# Tuning an antibody Fv against KhpA

An isoleucine on a helix of the bacterial RNA-binding protein KhpA is touched by both chains of our starting antibody, the heavy (HC) and the light (LC). All structures and binding outcomes here are model outputs, not measurements.

Target sequence: MKTALSYIISSLVDSPDKVSITEEGDGELITFKVTVGKDDMGKVIGKNGKVIRAIRNVLKIPAIKQNKKINIVLEESQS

Starting Fv: VH: QVQLVQSEAEVKKPGSSVKVSCKASGGIFSNYAFSWVRQAPGQGLEWMGGIDLKLQVKNYAQKFQGRVTITADKSTSTAYMELSSLRSEDTAVYYCARSLSEDDEYSVGNLAYWGQGTLVTVSS VL: DIQMTQSPSSLSASVGDRVTITCRASQSIDSDLNWYQQKPGKAPKLLIYAASSLHSGVPSRFSGSGSGTDFTLTISSLQPEDFATYYCQQAYSVRPTFGQGTKVEIK

Structure prediction before any mutation:
Amino acid sequence: MKTALSYIISSLVDSPDKVSITEEGDGELITFKVTVGKDDMGKVIGKNGKVIRAIRNVLKIPAIKQNKKINIVLEESQS
Amino acid sequence: QVQLVQSEAEVKKPGSSVKVSCKASGGIFSNYAFSWVRQAPGQGLEWMGGIDLKLQVKNYAQKFQGRVTITADKSTSTAYMELSSLRSEDTAVYYCARSLSEDDEYSVGNLAYWGQGTLVTVSS
Amino acid sequence: DIQMTQSPSSLSASVGDRVTITCRASQSIDSDLNWYQQKPGKAPKLLIYAASSLHSGVPSRFSGSGSGTDFTLTISSLQPEDFATYYCQQAYSVRPTFGQGTKVEIK
């Protein structure tokens, strides 16, 4: 799941070197904290949130296969 | 019915930080977006950043050079904004505002309900 | 960032007048434009969202129109309580921006 998310985010952004993904979880819920550069936030969110919702929908399939729930938190890099 | 109650006015020294709270009632807290907007004396409105709790997205205005941190506590239905490295030009009224609807759309810009404002004065 | 420019910066009008305020975006924002009213010492109040939709409790003398880059707020018959500063604001991009404001003064 993390590798797929990293691939998707890196293909959407102009500054993949600013992408950071951390995984946190207690076995049944996995939280991915995604950080992207400020100029890439719009590309990951998409118009009216369409892109970020689509990303979550794509990751639901492998999450179900692994009997996990996933949570994706998106934040702008503050470097 | 919808109510946003902000923390009290503060006086701060340059170089310090301030954290303003915004307690929300009316509706399910985690279904909305919250934005922070400031207004310096005699000036217009300036969006600082926002958190869309339903989409779990945070975004910030470029102007603040990474000095702004926005958080939320679902257990207390409270949004927070922290501004660090304060300067005299940060003297302003800071408003929190909540999104209009519960839909799935990114909504930090649809500011239907506003708190009363919190005056932050930065002086030496 | 999308720049929002209001015109005029201020105006004076009499009770009963038709008042028109314009707002121009630096790029197309479709119909994703909001209007706010702010009275001195008070928080802003949402009047119009999505260019033309009245927010709950807003009097019908307020109306909004436009799409793309050019938008208008109209007060059909100015009332004494309409003395305020009015702001447009785009909600199109992930970083909302406000116009500089238009101060409406009652003669």

Numbering runs sequentially along each chain, not by an antibody scheme, and residues without an HC or LC label belong to the target. The isoleucine is I45. Around it lie a loop bearing K47 and N48, a helix bearing R53, and a strand running from N71 to E76. Each mutant is compared with the parent sequence, the best design so far.

## 1. HC Q56F

With the starting Fv as the baseline, HC Q56F raises predicted affinity. This CDR-H2 glutamine hydrogen-bonds to N71 and rests against V73. Phenylalanine gives up that bond but lies against both residues and keeps the backbone pairing with L74, while HC D104 gains a salt bridge to R53. The ring probably covers this face of the strand better than an amide does. The mutant becomes the parent sequence.

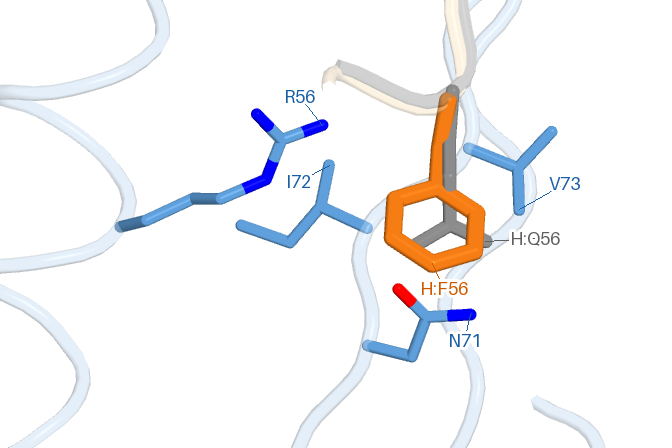
HC Q56F beside N71 and V73, with the old side chain gray, the new one orange and target residues blue. The close-ups each come from a single predicted structure, whose polar contacts are dashed; the text follows the consensus of the predictions, so the two can differ.

## 2. HC D104E

Grafting HC D104E onto the parent sequence leaves its predicted grip about unchanged. In CDR-H3, the longer acid loses aspartate's packing and salt bridge with R53 but retains the backbone hydrogen bond. Those side-chain contacts seem to matter little here. The parent sequence stays.

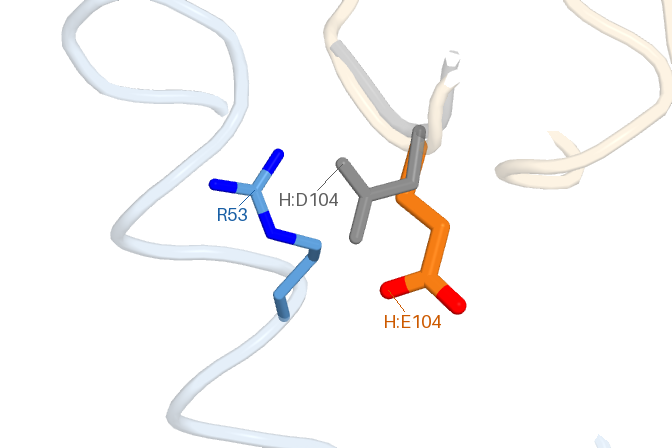
HC D104E and the target's R53.

## 3. HC Y106F

Of the parent sequence and the HC Y106F mutant, neither is the clearly better predicted binder. Both CDR-H3 rings sit against I45 and N48, with the same backbone bond to N48, so the hydroxyl appears dispensable. The substitution is not adopted.

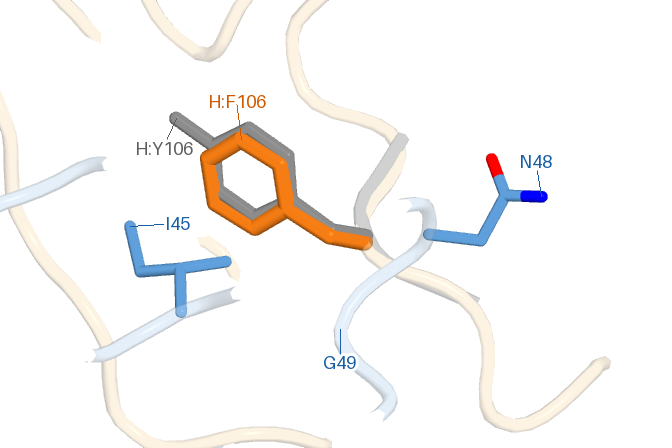
HC Y106F near I45, N48 and G49.

## 4. HC N59V and HC E105K

In the mutant with HC N59V and HC E105K, predicted recognition is greatly improved. In CDR-H2, asparagine's contact with M41 gives way to a valine that only grazes M41, I45 and E76. In CDR-H3, lysine meets N48 just as glutamate did, and elsewhere HC L55 picks up I52.

Valine may suit the greasy neighborhood of M41 and I45, but these contacts hardly explain so large a gain, and neither substitution can be credited alone. Both enter the parent sequence.

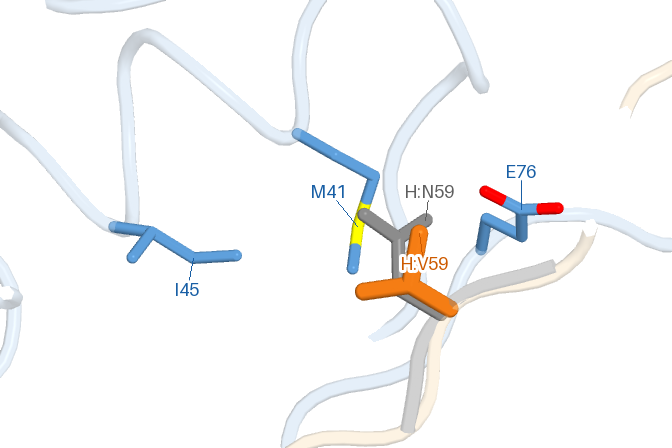
HC N59V near M41, I45 and E76.

## 5. LC R95Y

Predicted binding by the LC R95Y mutant resembles that of the parent sequence. The CDR-L3 arginine touches K38, hydrogen-bonds to its backbone and forms a salt bridge with E76. Tyrosine keeps the K38 contacts, hydrogen-bonds to E76 and adds packing with M41. A large hydrogen-bond donor can apparently stand in for the charge. Arginine is retained.

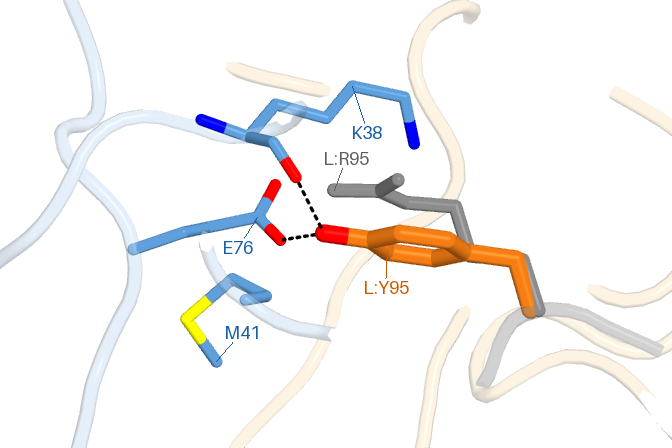
LC R95Y among K38, M41 and E76.

## 6. HC V57L and LC R95E

With HC V57L and LC R95E, predicted binding goes down steeply. The model cannot place this mutant reliably, so its contacts are unknown. Leucine might crowd the spot where CDR-H2's valine meets I45 and L74, and glutamate might repel E76, the arginine's former partner. Both are discarded.

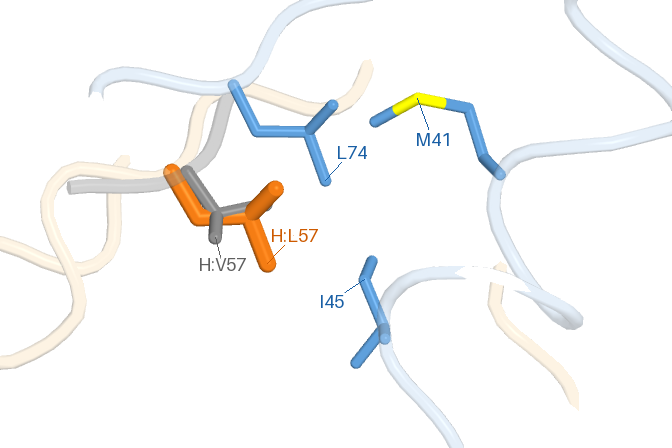
HC V57L near M41, I45 and L74, with the mutant laid onto the parent's pose.

## 7. LC V94L and LC R95N

Relative to the parent sequence, LC V94L with LC R95N sharply lowers predicted affinity. The CDR-L3 valine sits against G42 and I45, whereas leucine trades G42 for M41. Asparagine merely brushes K38, with neither the hydrogen bond nor the E76 salt bridge. A poorer fit on the helix, a shorter reach or both could be responsible. Neither is kept.

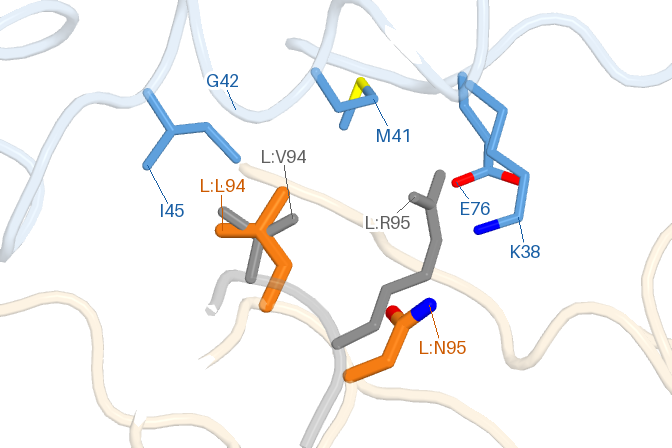
LC V94L and LC R95N with K38, M41, G42, I45 and E76.

## 8. HC Y106Q and LC V94G

Grafting HC Y106Q and LC V94G onto the parent sequence greatly loosens its predicted grip. No trustworthy bound structure emerges. Both original side chains touch I45, so swapping them for an amide and a glycine plausibly strips away much of its nonpolar cover. The pair is dropped.

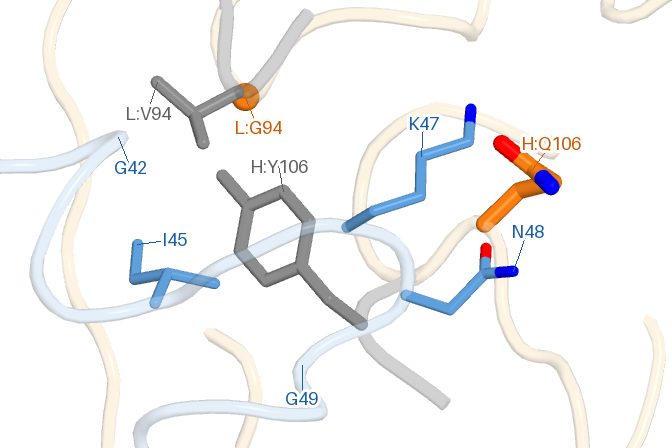
HC Y106Q and LC V94G around G42, I45, K47 and N48, with the mutant superimposed on the parent's pose.

## 9. HC D104E and LC Y92F

Between the parent sequence and the mutant with HC D104E and LC Y92F, the prediction favors neither. This time glutamate preserves all of aspartate's contacts with R53, including the salt bridge. In CDR-L3, phenylalanine only skims K47, which tyrosine lay against. Both conservative changes seem tolerated, but the parent sequence stands.

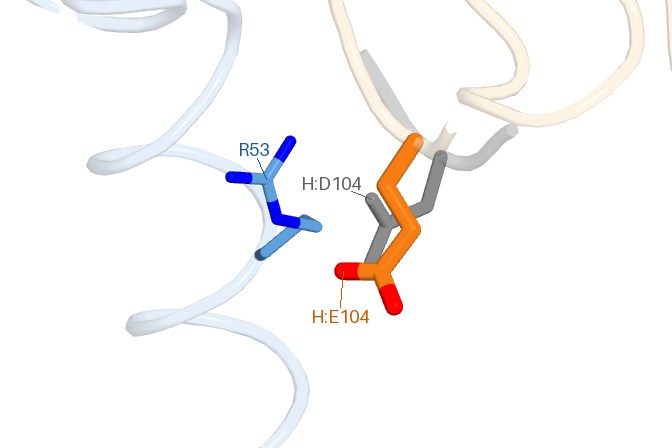
HC D104E alongside R53.

## 10. HC D104E and HC Y106F

In the mutant combining HC D104E and HC Y106F, predicted recognition is improved. Glutamate keeps the packing and backbone bond with R53 but not the salt bridge, phenylalanine reproduces tyrosine's contacts with I45 and N48, and HC L55 loses I52.

The contacts do not explain the gain. Each substitution was neutral alone on an earlier parent, so the benefit may depend on their pairing or on the changes adopted since. Both are carried forward.

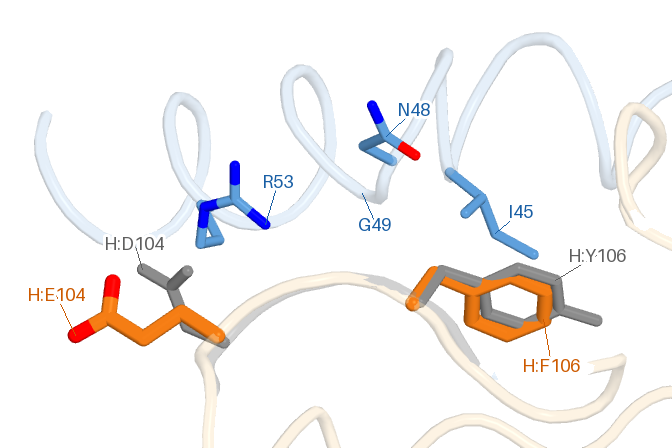
HC D104E and HC Y106F with I45, N48, G49 and R53.

## 11. HC K105T

Predicted binding by the HC K105T mutant trails that of the parent sequence. Threonine still touches N48, and HC L55 regains I52. However, HC F106 loses its packing with N48, LC Y92 leaves K47, and HC K58 loses a salt bridge to E75. Lysine may therefore help indirectly, through how the loops sit. It stays.

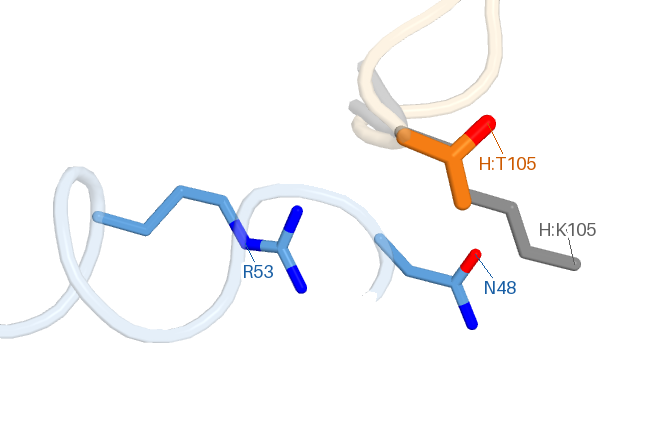
HC K105T near N48 and R53.

## 12. HC K105G and LC D32S

With HC K105G and LC D32S, predicted binding goes down. Glycine makes only glancing contact with N48 and R53, while serine in CDR-L1 gives up aspartate's salt bridge to K47. The HC K58 salt bridge and LC Y92 contact disappear again. A floppier CDR-H3 and the missing charge pair could each contribute, and both substitutions are set aside.

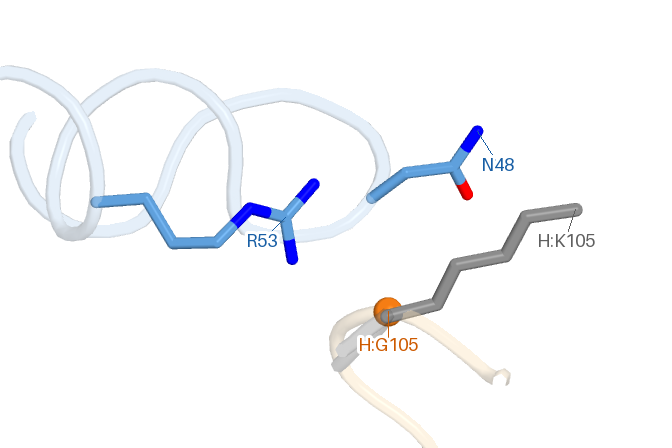
HC K105G near N48 and R53.

## 13. HC V57W

Against the parent baseline, HC V57W lowers predicted affinity drastically. Tryptophan touches I45 and L74 as valine does, but CDR-H3 rearranges: HC E104 lets go of R53, and HC K105 approaches the like-charged K47. The bulky ring probably fits only at the expense of the neighboring loop. Valine remains.

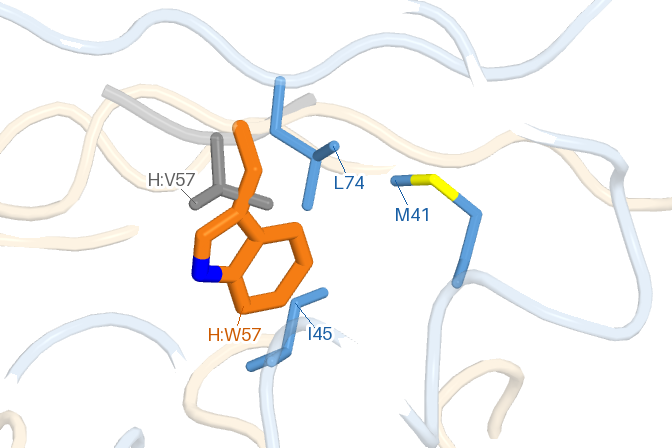
HC V57W among M41, I45 and L74.

## 14. HC K58I and HC V59N

Grafting HC K58I and HC V59N onto the parent sequence severely weakens its predicted hold. Isoleucine keeps CDR-H2's backbone pairing with L74 and extends it to E76, but cannot form lysine's salt bridge with E75. The restored asparagine loses valine's light touch on I45. Extra backbone bonding apparently cannot offset the lost charge, the added polarity or both. Neither is adopted.

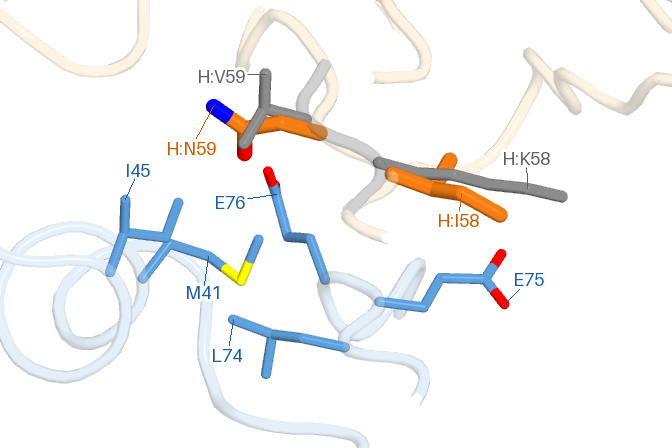
HC K58I and HC V59N with M41, I45, L74, E75 and E76.

## 15. LC D32E and LC R95I

Of the parent sequence and the mutant with LC D32E and LC R95I, the parent is by far the better predicted binder. Neither new side chain keeps a lasting contact, so the salt bridges to K47 and E76 vanish, and HC F106 also releases N48. Isoleucine cannot donate a side-chain hydrogen bond, and glutamate may be too long, though their effects cannot be separated. Both are rejected.

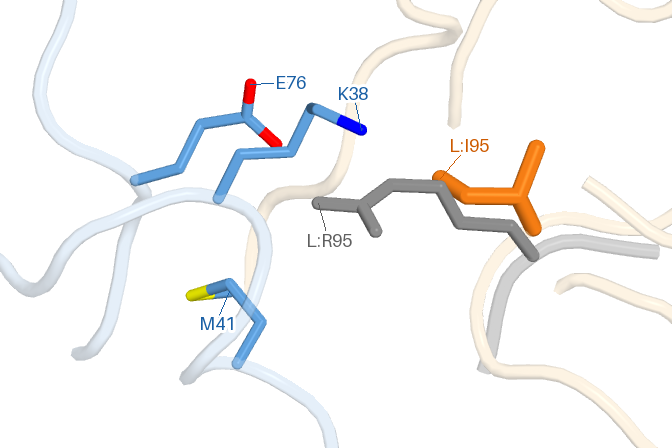
LC R95I near K38, M41 and E76.

## 16. HC F106V

In the HC F106V mutant, predicted recognition is far poorer. Valine loses I45 and the backbone bond to N48, and only grazes N48 and G49. Since tyrosine and phenylalanine both serve here, the position seems to need a ring's reach as well as nonpolar character. Phenylalanine stays.

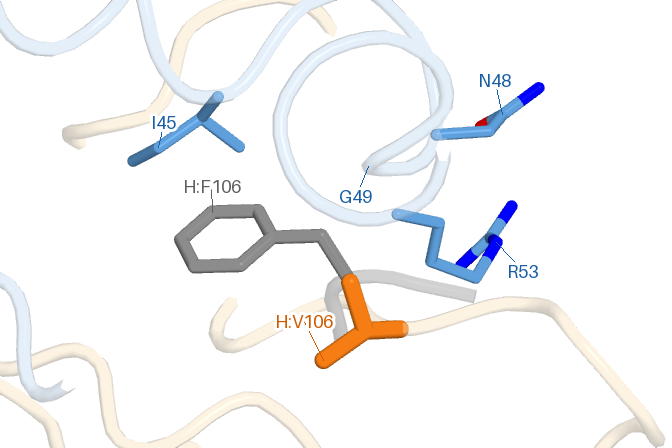
HC F106V with I45, N48, G49 and R53.

## 17. HC K58V and LC V94Q

Predicted binding by the mutant with HC K58V and LC V94Q falls far behind the parent's. Valine pairs with the L74 backbone but loses lysine's contacts with E75. Glutamine reaches I45 but not G42, and brings a polar group to a nonpolar patch. Either change could be costly, and neither is kept.

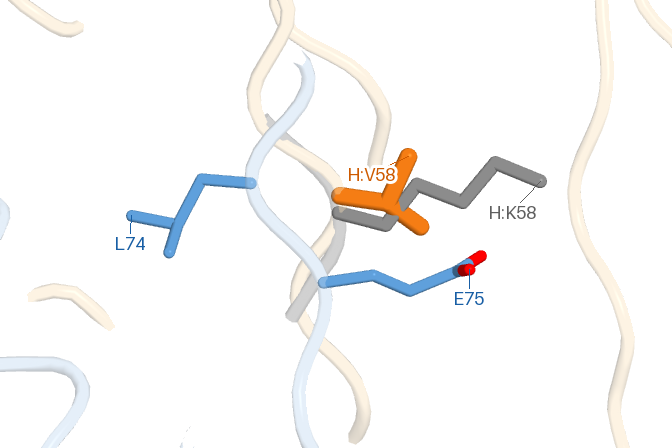
HC K58V beside L74 and E75.

## 18. HC V59T

With HC V59T, predicted binding goes down. Threonine has nearly valine's shape and the same faint contacts with M41, I45 and E76. The likely cost is a hydroxyl replacing a methyl in largely nonpolar surroundings. Valine is retained.

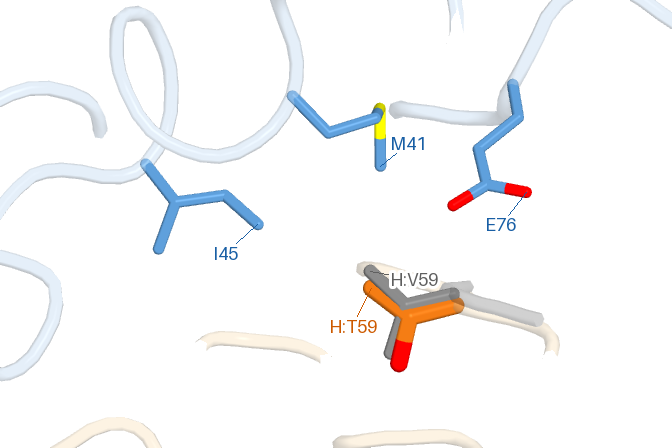
HC V59T near M41, I45 and E76.

## What KhpA wants from a binder

The best design is mutant 10, carrying HC Q56F, N59V, D104E, E105K and Y106F. It has a confidently modelled interface and is predicted to bind far better than the starting Fv.

Final Fv: VH: QVQLVQSEAEVKKPGSSVKVSCKASGGIFSNYAFSWVRQAPGQGLEWMGGIDLKLFVKVYAQKFQGRVTITADKSTSTAYMELSSLRSEDTAVYYCARSLSEDEKFSVGNLAYWGQGTLVTVSS VL: DIQMTQSPSSLSASVGDRVTITCRASQSIDSDLNWYQQKPGKAPKLLIYAASSLHSGVPSRFSGSGSGTDFTLTISSLQPEDFATYYCQQAYSVRPTFGQGTKVEIK

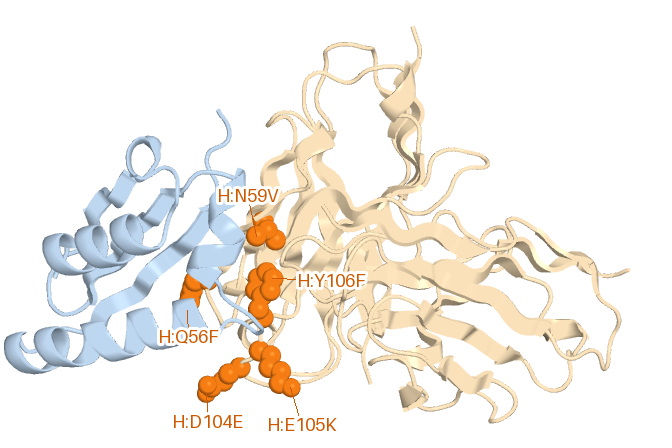
The final complex, with KhpA pale blue, the Fv pale orange and side chains that differ from the start as orange spheres.

The predictions favor a well-fitted nonpolar cover for I45: an aromatic ring at HC 106 and compact valines at HC 57 and HC 59. Along the strand, they favor phenylalanine at HC 56 over N71 and V73, with CDR-H2 backbone-paired to L74. Near N48 and R53, lysine at HC 105 does better than threonine, either acid serves at HC 104, and glutamate there comes out ahead together with HC F106.

The predictions also favor keeping LC V94 against G42 and I45, HC K58 opposite E75, and LC D32 opposite K47, although these were changed only in double mutants. LC 95 accepts arginine or tyrosine, both able to reach K38 and E76, while every double mutant with a shorter residue there fares far worse.

The changes to avoid are extra bulk at HC 57, a polar group at HC 59, loss of the ring at HC 106, and probably removal of the charge pairs with K47 and E75.